# Mutating a nanobody against a Streptomyces helicase associated domain-containing protein

Target sequence: MPVGASRWEINLAAARQFKAREGHLRVPRAHTETVTDTDGREHHIRLGVFRSNTRTHHKKQKLSPEQIREATETGLLA

Starting nanobody (VHH): QVQLVESGGGLVQAGGSLRLSCAASGRTDGISNMGWYRQAPGKQRELVAAIISRRFVMYGDFVKGRFTISRGNAKNTVYLQMNSLSVEDTAVYYCAALDPREVFKSRTNGYDFYYWGQGTQVTVSS

The two are predicted to dock like this:
Amino acid sequence: MPVGASRWEINLAAARQFKAREGHLRVPRAHTETVTDTDGREHHIRLGVFRSNTRTHHKKQKLSPEQIREATETGLLA
Amino acid sequence: QVQLVESGGGLVQAGGSLRLSCAASGRTDGISNMGWYRQAPGKQRELVAAIISRRFVMYGDFVKGRFTISRGNAKNTVYLQMNSLSVEDTAVYYCAALDPREVFKSRTNGYDFYYWGQGTQVTVSS
Repeated sequence: MPVGASRWEINLAAARQFKAREGHLRVPRAHTETVTDTDGREHHIRLGVFRSNTRTHHKKQKLSPEQIREATETGLLA
Repeated sequence: QVQLVESGGGLVQAGGSLRLSCAASGRTDGISNMGWYRQAPGKQRELVAAIISRRFVMYGDFVKGRFTISRGNAKNTVYLQMNSLSVEDTAVYYCAALDPREVFKSRTNGYDFYYWGQGTQVTVSS
């Protein structure tokens, strides 16, 4: 049975979507990004907050190794 | 190494439909994003549709429900169903793909896609 996307996975997808559209990840703090899954469900993601929180959690060593890898690959920690 | 091959382009009358296909081959196990961009002569390349992280879809604003991106179940193939075509849709359509492990290697215009196909021409006549 397929497992639904986690909150972390959805947030990463929002970041990738923004970057694919804008060519950068300089996301305004107040920016909300809407991602749509293949079932047509919309997710309204506060991407500016997510980026800020991810960077803060990294500084506080609160991200798992997998989260660090994914955030680095996406460009959230740059 | 990943190779992308587009097919399905051609000439169609306004109001008509086309289905584009893009097959990825090579080391495709890490590809998470696949999609379509287009470029008309003298214009900037623009996003048409993409599947992000293998499960989220996005469309350029100009699509307005006319196009649908989909993925083959057992294959590294994406399709673009284009309906209600108009002359403004005339362009070269490019397949694009990203393996996220390669995002740090890209120096292109900031887009999060590293692999590109050769393009397929779509021409819509009135």

The site on this helicase associated domain-containing protein comprises a helical face from E9 to E22, a strand at V35–D37, helical residues T72 and E73, and nearby loops. The binder's CDR2 meets the helical face and the strand, while CDR3 reaches target T72 and E73. Numbering is sequential along each chain, not by an antibody scheme.

All structures and binding effects here are computed, and would need experiments to confirm them.

## The target's strand and helical face

Problem. Binder V57, in CDR2, rests against target T36 and shares a backbone hydrogen bond with it. Does V57T strengthen the binder's hold?

Solution. No, predicted binding stays roughly where it was, and valine remains. Threonine keeps the hydrogen bond but loses the packing, suggesting that this packing contributes little.

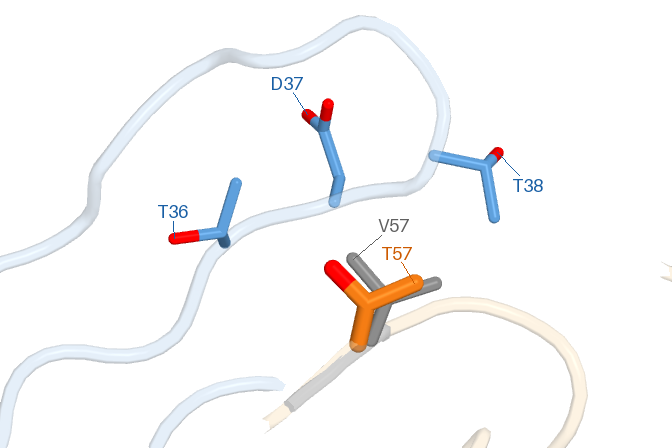
V57T near target T36, D37 and T38, with the old side chain gray, the new one orange and target residues blue. Each close-up shows one of several predicted models, with close polar atoms joined by dashes; the description keeps to bonds found in a majority of the models.

Problem. Does V57E, which puts a charge in place of the valine against target T36, hurt binding?

Solution. Yes, it is predicted to hurt. No reliable bound arrangement emerges. Glutamate lacks the β-branching of valine and threonine, which may help the backbone stay extended for pairing.

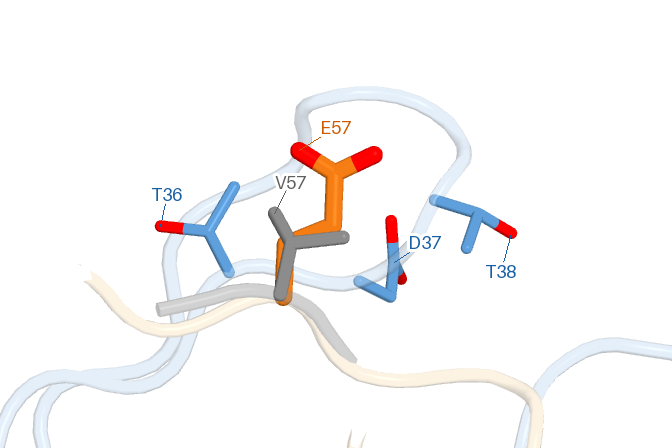
V57E near target T36, D37 and T38.

Problem. Binder S53, in CDR2, grazes target A13 and R16. Will the target be bound less tightly after S53E?

Solution. Yes, less tightly in the prediction, and the mutant's placement is uncertain. Despite the nearby arginine, a carboxylate may be costly to bury against this helix.

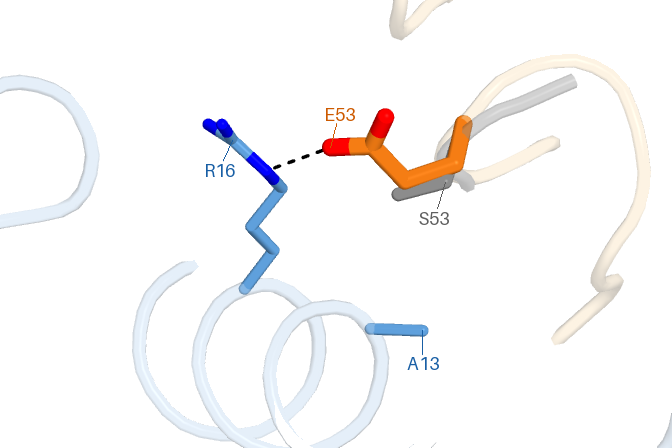
S53E near target A13 and R16.

Problem. Binder D112, in CDR3, lightly contacts target R16 and K19. What is the net effect of D112I?

Solution. A predicted loss in binding, with no dependable structure to explain it. A rigid, β-branched side chain may fit this part of the loop poorly.

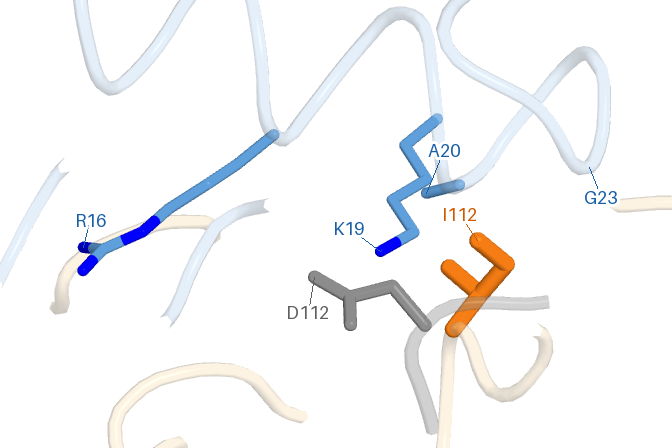
D112I near target R16, K19, A20 and G23.

Problem. Does V57K, replacing the binder valine paired with target T36, strengthen the hold?

Solution. No, computed binding gets weaker, and the complex cannot be modelled confidently. Both charges fare poorly here, pointing toward shape or backbone preference as the cause.

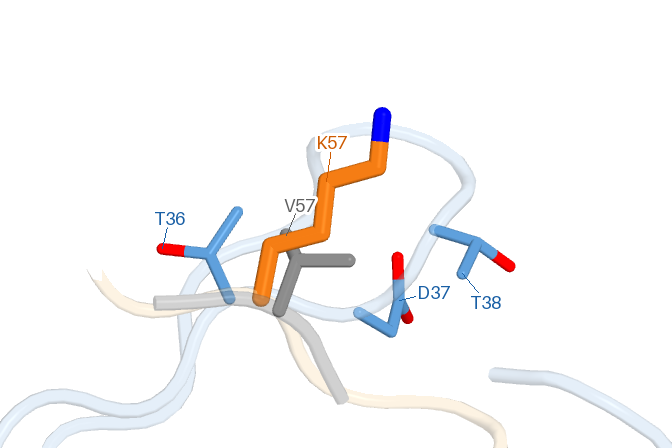
V57K near target T36, D37 and T38.

Problem. Binder N33, in CDR1, only brushes target R16. Does N33F hurt binding?

Solution. No, predicted binding is essentially unchanged, and the mutation is not kept. The ring lies against target A20, but this added contact brings no evident benefit.

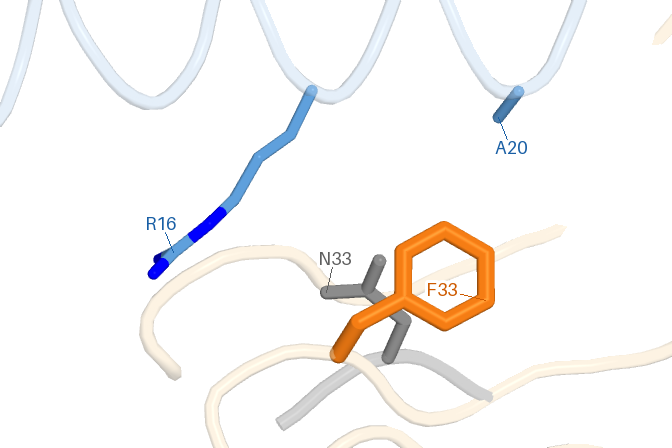
N33F near target R16 and A20.

Problem. Binder P100, in CDR3, sits just within reach of target R16 and E73. Will the target be bound less tightly after P100D?

Solution. Yes, looser binding is expected, and the bound geometry is uncertain. Losing proline may relax the loop, and aspartate may repel target E73.

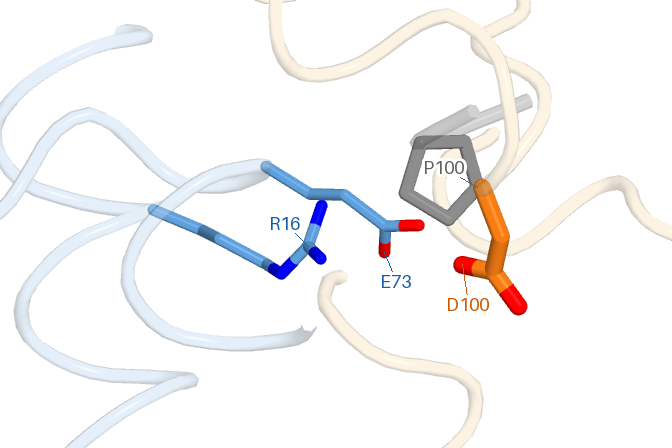
P100D laid onto the earlier design's pose, near target R16 and E73.

Problem. V57L keeps a hydrophobic residue where the binder's valine meets target T36. What is the net effect?

Solution. A loss in predicted binding, with no trustworthy placement. Hydrophobicity alone seems insufficient: of the replacements tried, only threonine, small and β-branched like valine, is tolerated.

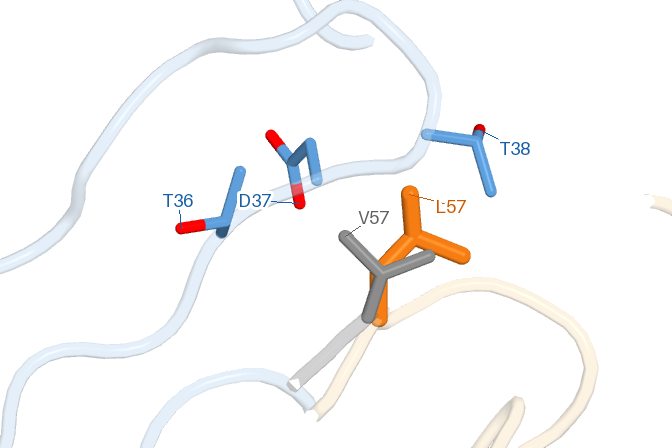
V57L near target T36, D37 and T38.

## CDR3 beside target R16 and K19

Problem. The best design so far is still the start, whose D112 skims target R16 and K19. Does D112Y strengthen its hold?

Solution. No, modelled binding stays about level, so aspartate remains. Tyrosine lies against both target residues and hydrogen-bonds to R16. These contacts do not explain the lack of gain.

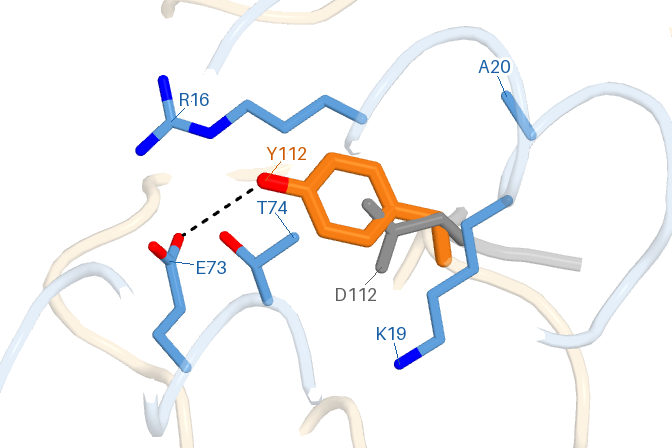
D112Y near target R16, K19, A20 and E73.

Problem. Does D112G, removing the binder side chain that skims target R16 and K19, hurt binding?

Solution. No, it is predicted to help, and this mutant becomes the best design so far. Glycine hardly contacts target K19, but neighbouring binder Y111 gains packing against target E22. Glycine may permit a loop shape less accessible to aspartate, isoleucine or tyrosine.

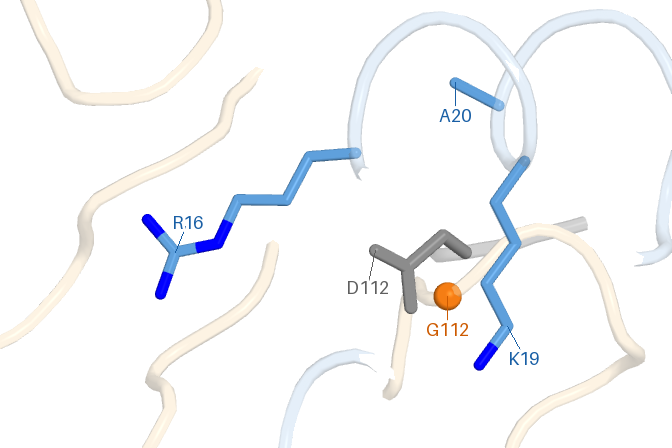
D112G near target R16, K19 and A20.

## The nonpolar contacts of CDR2 and CDR3

Problem. Binder F56, in CDR2, nestles between target helix residues I10 and A13 and strand residues V35, T36 and D37. With D112G carried forward, will the target be bound less tightly after F56E?

Solution. Yes, far less tightly by prediction. No convincing complex emerges, probably because a charge replaces a ring in a largely nonpolar groove.

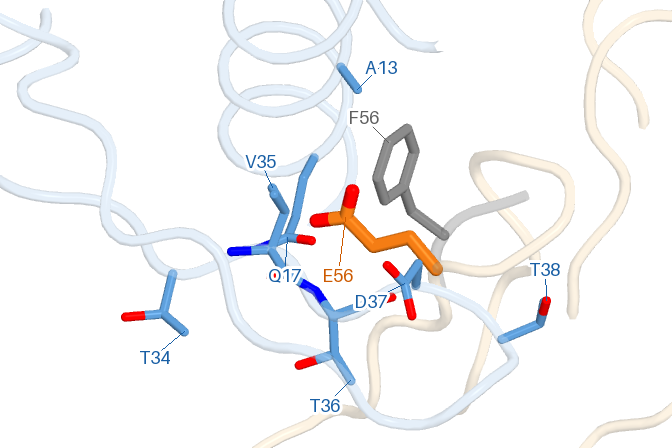
F56E laid onto the earlier design's pose, near target A13, V35, T36 and D37.

Problem. What is the net effect of F56I, which exchanges that ring between the target's helix and strand for an aliphatic side chain?

Solution. A large predicted loss, again without a reliable placement. The groove seems to need phenylalanine's size and flat shape as well as its hydrophobicity.

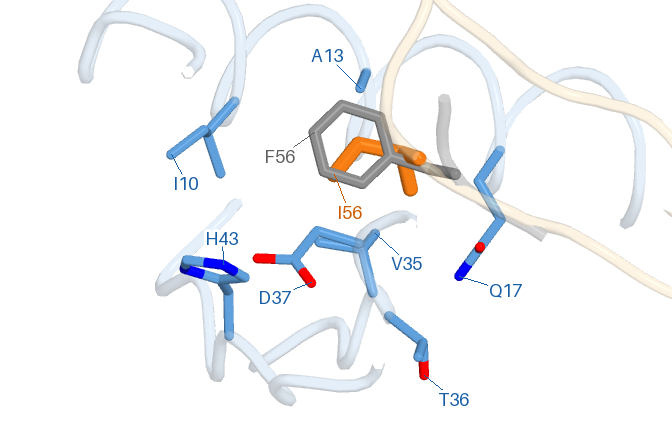
F56I near target I10, A13, V35, T36 and D37.

Problem. Binder Y111, in CDR3, lies across target A20, R21, E22 and G23 at the helix end. Does Y111W strengthen the hold?

Solution. No, predicted binding weakens. Tryptophan retains only the contact with target G23, suggesting that the larger ring cannot settle where tyrosine does.

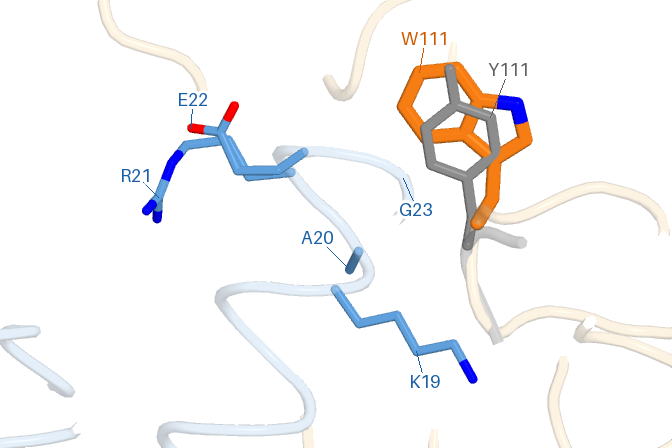
Y111W near target A20, R21, E22 and G23.

Problem. Binder I52, in CDR2, presses against target A13 and R16. Does I52M hurt binding?

Solution. Yes, computed binding suffers. Methionine keeps target R16 but loses A13. Binder M58 gains contact with target A20, while binder F56 loses target T36. Compact isoleucine may better support the surrounding packing.

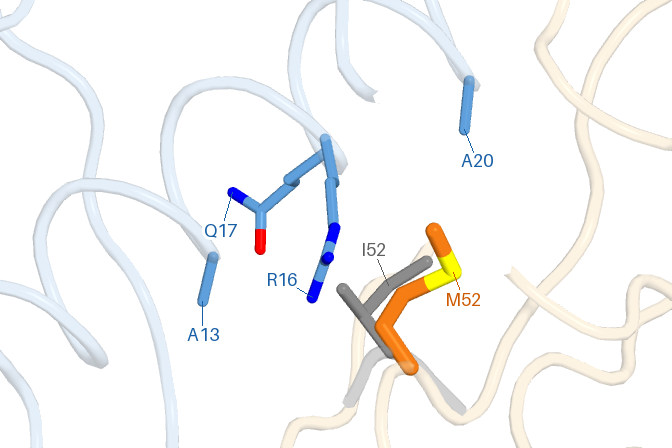
I52M near target A13, R16, Q17 and A20.

## The helix surface around target R16

Problem. In the best design so far, still the D112G mutant, binder S53 hydrogen-bonds to target R16. Will the target be bound less tightly after S53Y?

Solution. Yes, a looser hold is predicted. Tyrosine reaches target E9 and L12, but the binder shifts. Its framework loses the Y37 hydrogen bond to target A20 and the L47 contact with target R21, and its F56 trades target V35 for A5. The rigid ring seems to fit only by displacing other contacts.

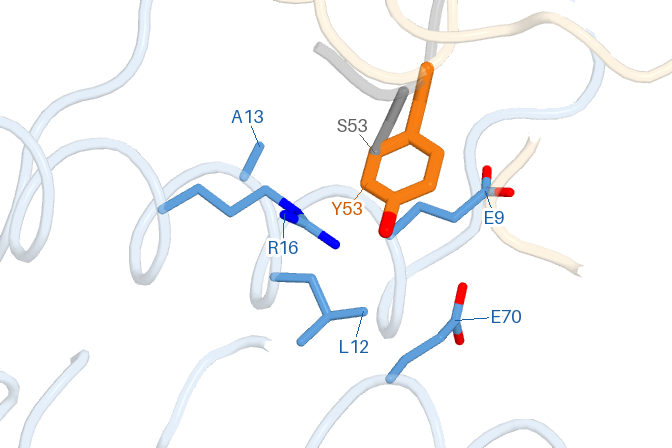
S53Y with the old binder laid onto the new pose, near target E9, L12, A13 and R16.

Problem. What is the net effect of S53M, which also replaces the binder serine bonded to target R16?

Solution. A gain in predicted binding, making S53M/D112G the best design so far. Methionine lies along target E9, L12, A13 and R16, while binder S32 picks up a hydrogen bond to R16. A flexible, uncharged chain probably follows this surface better than glutamate or tyrosine.

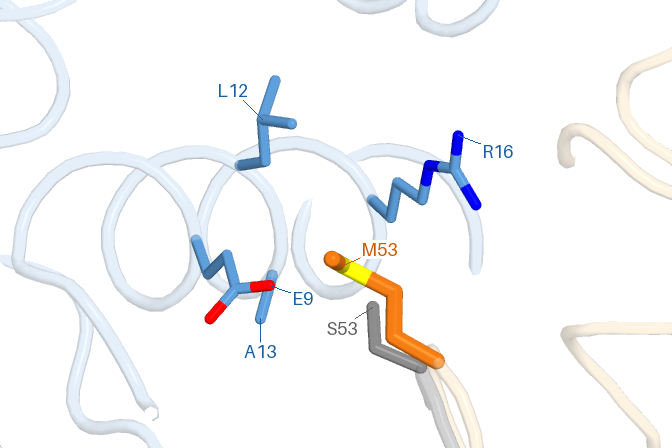
S53M near target E9, L12, A13 and R16.

Problem. Binder N33 makes only glancing contact with target R16. Does adding N33S strengthen the hold?

Solution. Yes, predicted binding strengthens, and the mutation is kept. Serine has no persistent target contact, and binder S32 loses its hydrogen bond to target R16. However, binder L98 now meets R16, and binder F104 regains its starting contacts with target T72 and E73. The effect is probably indirect, with a smaller residue letting CDR3 settle.

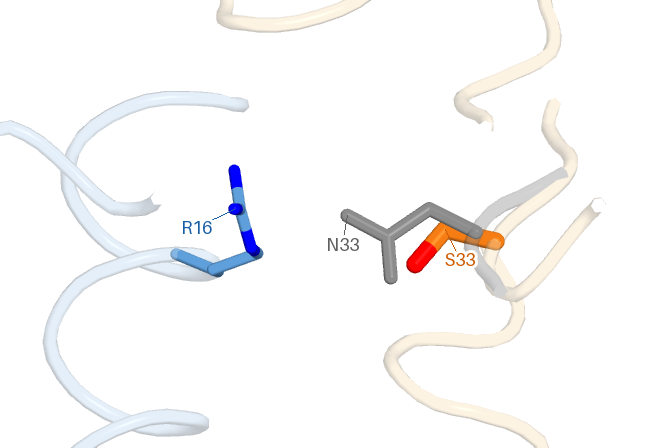
N33S near target R16.

## The whole interface

The best design overall is N33S/S53M/D112G, predicted to bind far better than the start, with a confidently modelled interface.

Final sequence: QVQLVESGGGLVQAGGSLRLSCAASGRTDGISSMGWYRQAPGKQRELVAAIIMRRFVMYGDFVKGRFTISRGNAKNTVYLQMNSLSVEDTAVYYCAALDPREVFKSRTNGYGFYYWGQGTQVTVSS

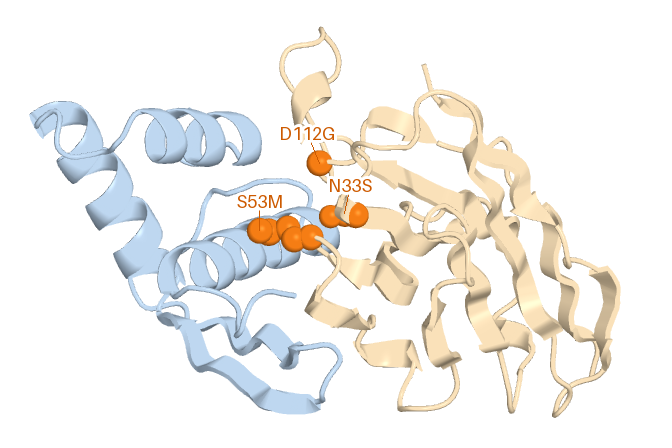
The final complex, with the target pale blue, the binder pale orange and side chains that differ from the start as orange spheres.

The predictions favor an interface built around CDR2. Binder F56 supplies an aromatic ring between helix and strand, I52 sits compactly on target A13, and flexible M53 covers target L12, A13 and R16. Binder position 57 suits a small β-branched residue whose backbone pairs with target T36. Binder R55 adds a salt bridge to target E9 and a backbone bond to T38, though no mutant tests it.

Elsewhere on the binder, they favor Y111 over the target's helix end and small residues at 33 and 112. Framework Y37 and L47 meet target A20 and R21, while CDR3 reaches target R16, T72 and E73.

They argue against replacing binder F56 with a charged or smaller side chain, lengthening 52 or 57, enlarging 111, or placing glutamate or tyrosine at 53, aspartate at 100 or isoleucine at 112. Extra contacts at one position do not ensure better predicted binding, so judge each mutation across the whole interface.